# Tuning a nanobody against a DUF3253 protein

Our target is a DUF3253 domain-containing protein from Labrys: MVDKDILEQTALRLITALPVGKTLAPADIAQEIAGKASDQWGPLMQPLRRVAVRLAKEGRLVIYRKGQPADPDDFKGVYRLGPVRMD

Our starting nanobody is: QVQLQESGGGLVQPGGSLRLSCAASGSLSSFNLMGWYRQTPGNQRELVATISSSLTPYYADSLKGRFTISRENAENTVYLQMNSLKPEDTAIYYCKYISYPEGGPAYGYWGQGTQVTVSS

We number each chain sequentially, without an antibody numbering scheme. The target site has a helical stretch carrying R54, K57 and E58, followed by G59 and a strand with V62 and Y64. One loop supplies Q68 to D73, and another V84 to D87. The nanobody meets the helix with CDR2 and framework residues, and runs CDR3 alongside target R85.

Every structure and outcome here is a computational estimate, and none has been measured. We compare each mutant with the incumbent, the best design so far.

## 1. T50V

We begin in CDR2, where T50 hydrogen-bonds to the backbone of target K57. Valine has nearly the same shape but no hydroxyl. The mutant is predicted to bind far more weakly. V50 only grazes target K57 and E58, and binder Y58 loses its contact with K57. The missing hydrogen bond is the likely cause.

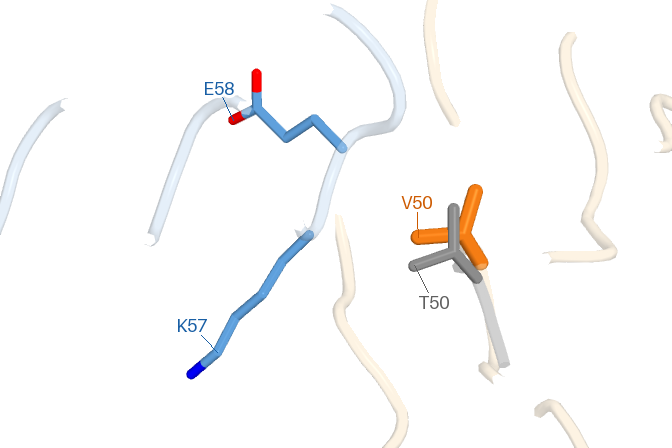
T50V beside target K57 and E58, with the old side chain gray, the new one orange and target residues blue. Only one of the repeated predictions is pictured each time, with dashes for its possible hydrogen bonds; the discussion ignores those that don't recur across predictions.

## 2. L33V

L33, in CDR1, lightly brushes target A56 through G59. Shortening it gives much weaker predicted binding. Valine makes no lasting contact, although binder A106 now meets target V62. Leucine may fill space that matters more than its faint contacts suggest.

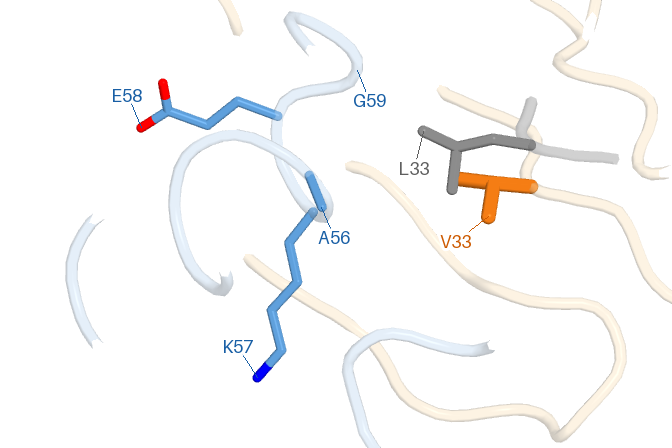
L33V with target A56, K57, E58 and G59.

## 3. A106Y

In CDR3, A106 forms a backbone-to-backbone hydrogen bond with target R85. With tyrosine here, the nanobody is predicted to bind far more weakly. The model cannot place the mutant with confidence, so we can only suspect that the ring is too bulky.

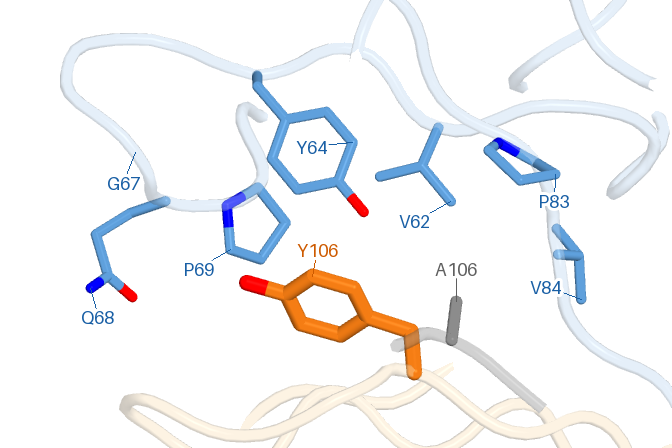
A106Y amid target V62, Y64, G67, Q68, P69, P83 and V84.

## 4. T50S

Back to T50 and its bond to the target K57 backbone. Serine keeps the hydroxyl and drops the methyl group. Predicted binding is weaker, though the loss is smaller than with valine.

The bond survives, and binder L33 and K96 gain contacts with target K57 and G59, respectively. However, binder S54 loses its hydrogen bond to target D71. Threonine seems to offer both a hydroxyl and a useful shape.

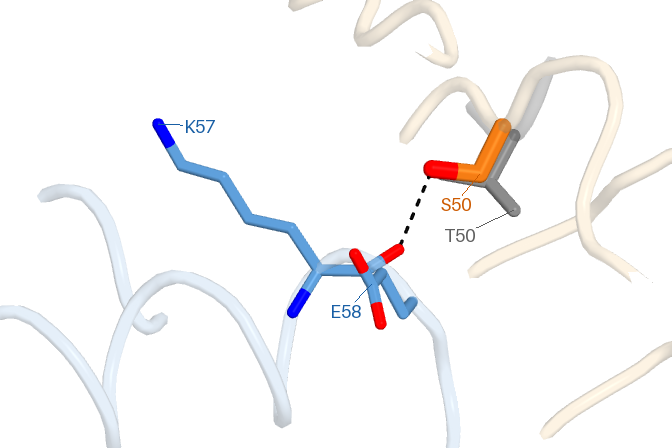
T50S next to target K57 and E58.

## 5. E102Q

E102, in CDR3, just reaches target Q68. Glutamine removes its charge at almost the same size. This mutant is predicted to bind more tightly and becomes the incumbent. Q102 now rests against target Q68, perhaps because a neutral amide settles there more easily than a carboxylate.

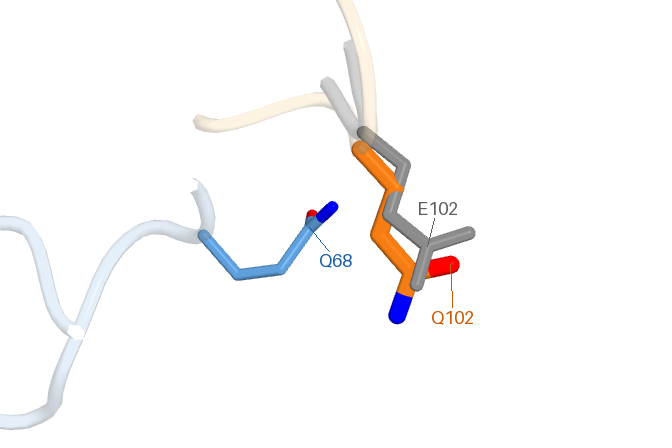
E102Q and target Q68.

## 6. Y58G

Binder Y58, in CDR2, lies against target K57 and E58 and hydrogen-bonds to the latter. Remove the side chain, and predicted binding falls sharply. Glycine holds no stable contact. Binder L33 and A106 gain contacts, but F31 slips off target P69 and A70, and Y100 off target V62. The ring probably helps seat the whole nanobody.

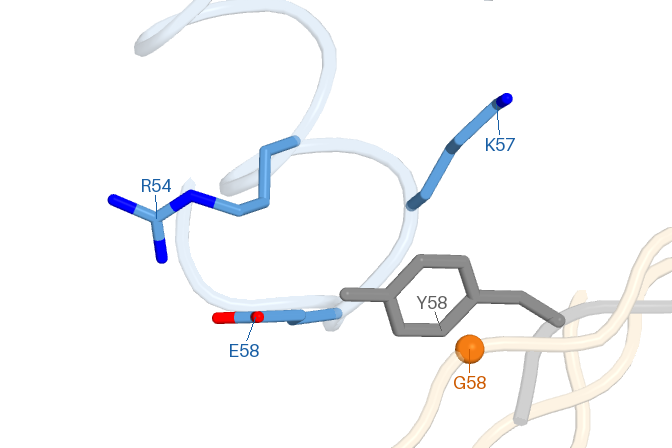
Y58G with target R54, K57 and E58.

## 7. A106S

Now we give A106, the backbone partner of target R85, a hydroxyl. Predicted binding is essentially unchanged, and the backbone bond remains. Taken with the tyrosine mutant, this suggests room for a small side chain, polar or not.

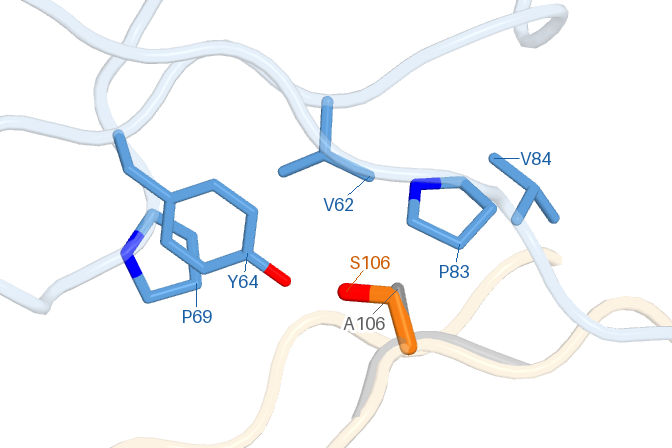
A106S among target V62, Y64, P69, P83 and V84.

## 8. K96Y/Y100L

Here are two CDR3 substitutions together. K96 touches target M86, while Y100 sits against target V62 and P69. The pair is predicted to bind more tightly, and we carry both forward.

Y96 keeps the M86 contact, leans on target G59 and hydrogen-bonds to its backbone. L100 retains both of its hydrophobic partners, while binder Y58 loses its hydrogen bond to target E58. The new bridge at 96 is a plausible explanation, but we cannot divide the credit.

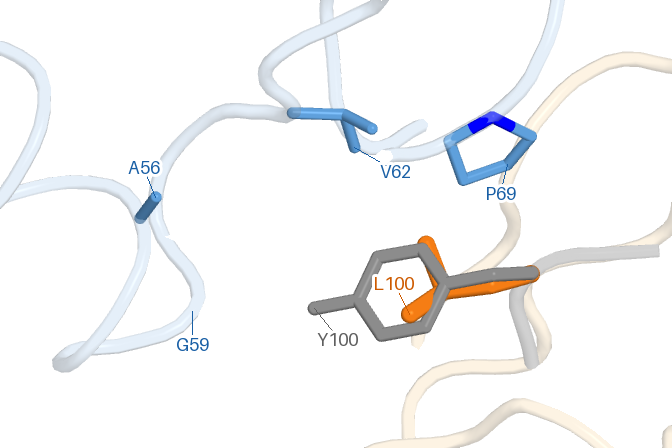
Y100L, from the double mutant, with target A56, G59, V62 and P69.

## 9. Q102T/G103H

Both residues face target Q68, with Q102 resting on it and G103 only skimming it. The double mutant is predicted to bind about as well as the incumbent, which stays. T102 keeps the contact, whereas H103 finds no regular partner. This part of CDR3 appears tolerant.

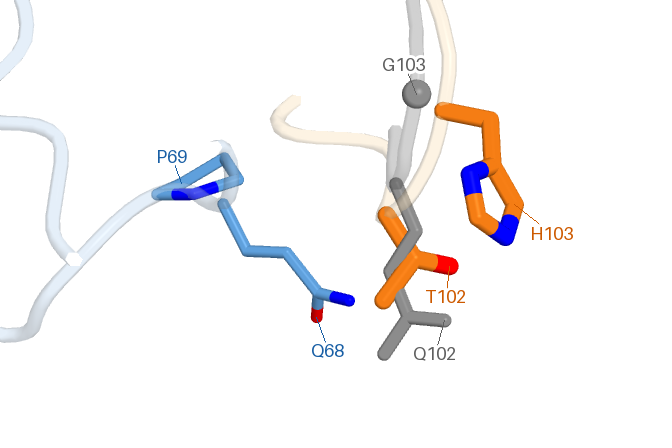
Q102T/G103H near target Q68 and P69.

## 10. I98V

I98, in CDR3, contacts target G59 and V84. We trim it by one carbon, and the mutant is predicted to bind more tightly, making it our new incumbent. Valine touches the same residues, so the contacts do not explain the gain. It may simply fit with less crowding.

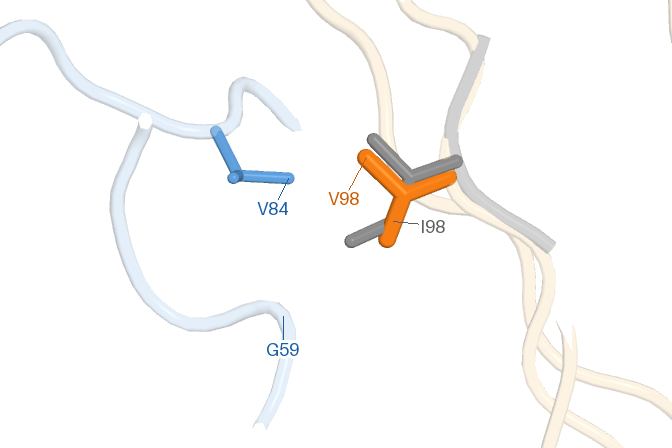
I98V with target G59 and V84.

## 11. Y96G/Q102S

Y96 spans target G59 and M86 and bonds to the G59 backbone, while Q102 lies against target Q68. With both shortened, the nanobody is predicted to bind more weakly. G96 loses those contacts, and S102 hydrogen-bonds to Q68 through its own backbone. Losing the tyrosine is the likelier cause, though neither substitution is tested alone.

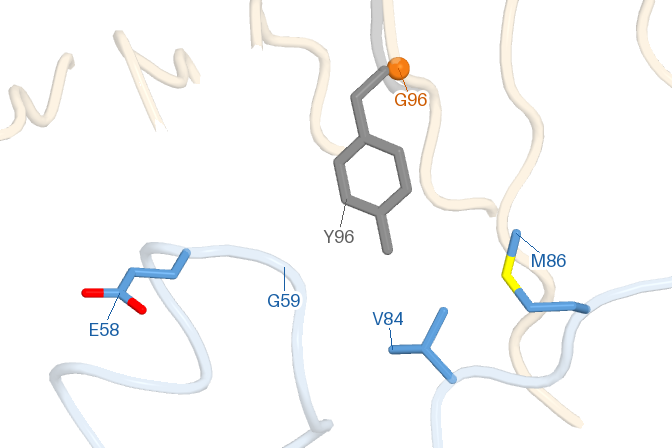
Y96G, from the double mutant, with target E58, G59, V84 and M86.

## 12. G104N

G104, in CDR3, has only a glancing contact with target Y64. Asparagine leaves predicted binding about where it was. Its contact is just as faint, so this position probably contributes little directly.

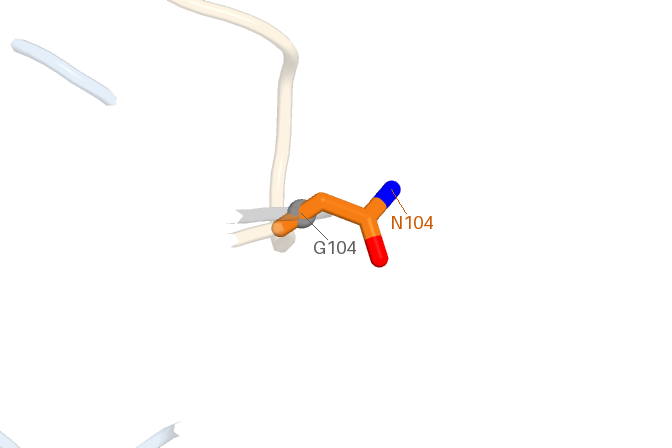
G104N, with no target residue near enough to draw.

## 13. Y107F

Y107, also in CDR3, lies along target R85 and D87. Taking away its hydroxyl makes no appreciable difference to predicted binding. Phenylalanine keeps both contacts, suggesting that the hydroxyl is dispensable.

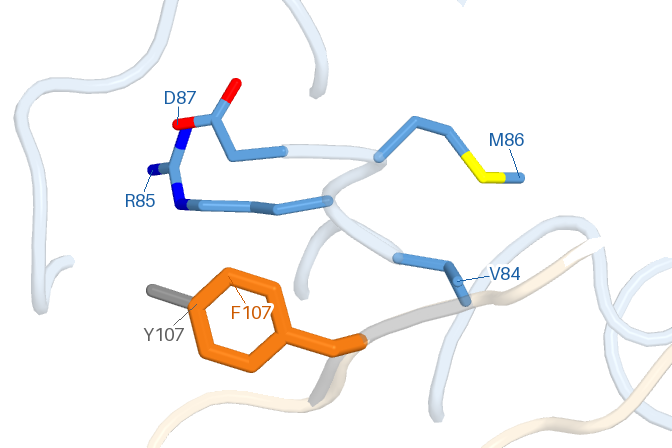
Y107F beside target V84, R85, M86 and D87.

## 14. G103H

In the current incumbent, the backbone of G103 hydrogen-bonds to target Q68. We now try histidine on its own, and predicted binding holds level. H103 has no persistent target contact, so that bond apparently adds little.

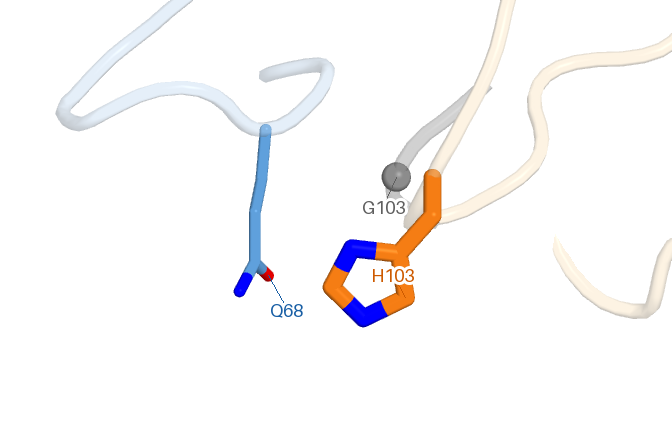
G103H near target Q68.

## 15. Y107W

We return to Y107, against target R85 and D87, with a larger ring. The prediction is for much the same binding. Tryptophan keeps both partners and also reaches target M86, but the extra contact brings no evident benefit.

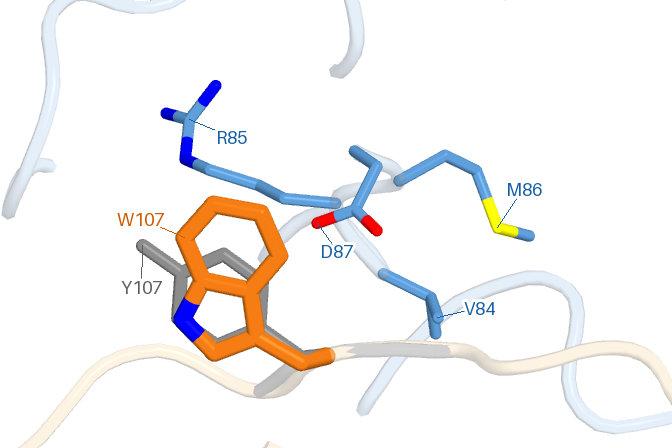
Y107W alongside target V84, R85, M86 and D87.

## 16. L33F/G108Y

L33 brushes target A56 through G59, and G108, in CDR3, pairs its backbone with that of target R85. With rings at both positions, the mutant is predicted to bind far more weakly.

F33 touches target P72 instead. Y108 keeps the backbone bond and lies against target V84 through M86. Binder A106, Y107 and Y109 also gain contacts, but Y96 loses target M86. The added bulk may distort the fit, and either substitution could be responsible.

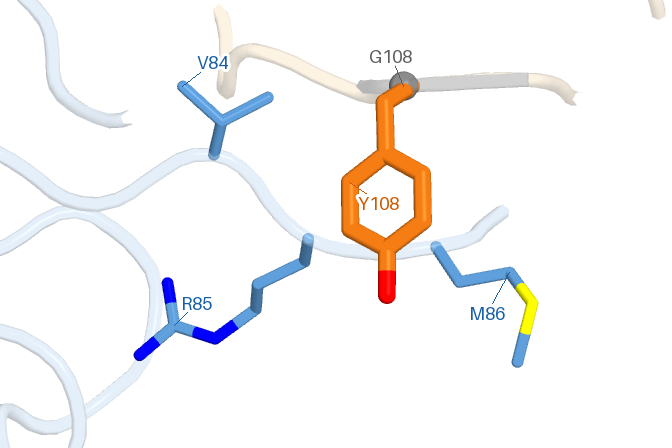
G108Y, from the double mutant, with target V84, R85 and M86.

## What this target wants

The best design is mutant 10, carrying K96Y, I98V, Y100L and E102Q: QVQLQESGGGLVQPGGSLRLSCAASGSLSSFNLMGWYRQTPGNQRELVATISSSLTPYYADSLKGRFTISRENAENTVYLQMNSLKPEDTAIYYCYYVSLPQGGPAYGYWGQGTQVTVSS

It is predicted to bind far more tightly than the starting nanobody, with a confidently modelled interface.

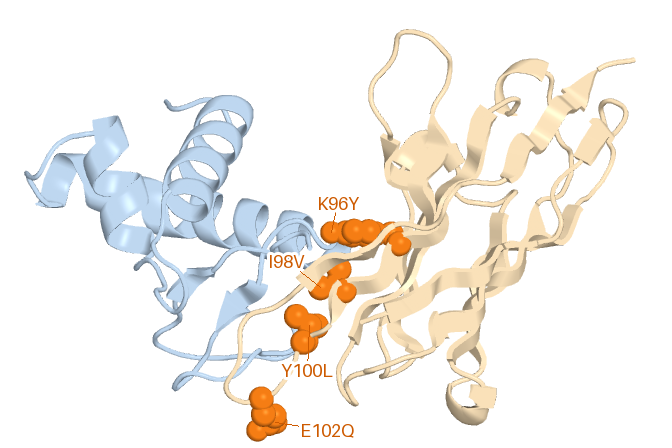
The final complex, with the target pale blue, the binder pale orange and the substituted side chains as orange spheres.

At the target's helix, the predictions favor threonine at binder position 50, bonded to the K57 backbone, with tyrosine at 58 and leucine at 33. Binder Y37 and L47 engage target E58, and F31 covers target P69 and A70, though these three are never varied.

In CDR3, they favor valine at 98 against target G59 and V84. They also favor, as a pair, tyrosine at 96 bridging target G59 and M86, and leucine at 100 on target V62 and P69. Beside target Q68, neutral glutamine at 102 is preferred to glutamate.

The backbones of binder 106 and 108 hold target R85. A small side chain suits 106, all three aromatics tried suit 107, and 103 and 104 tolerate the substitutions tried.

The predictions argue against valine or serine at 50, shortening 33, stripping the ring from 58, combining glycine at 96 with serine at 102, and adding rings at 106 or at 33 and 108 together. On this surface, extra contacts alone do not ensure tighter predicted binding.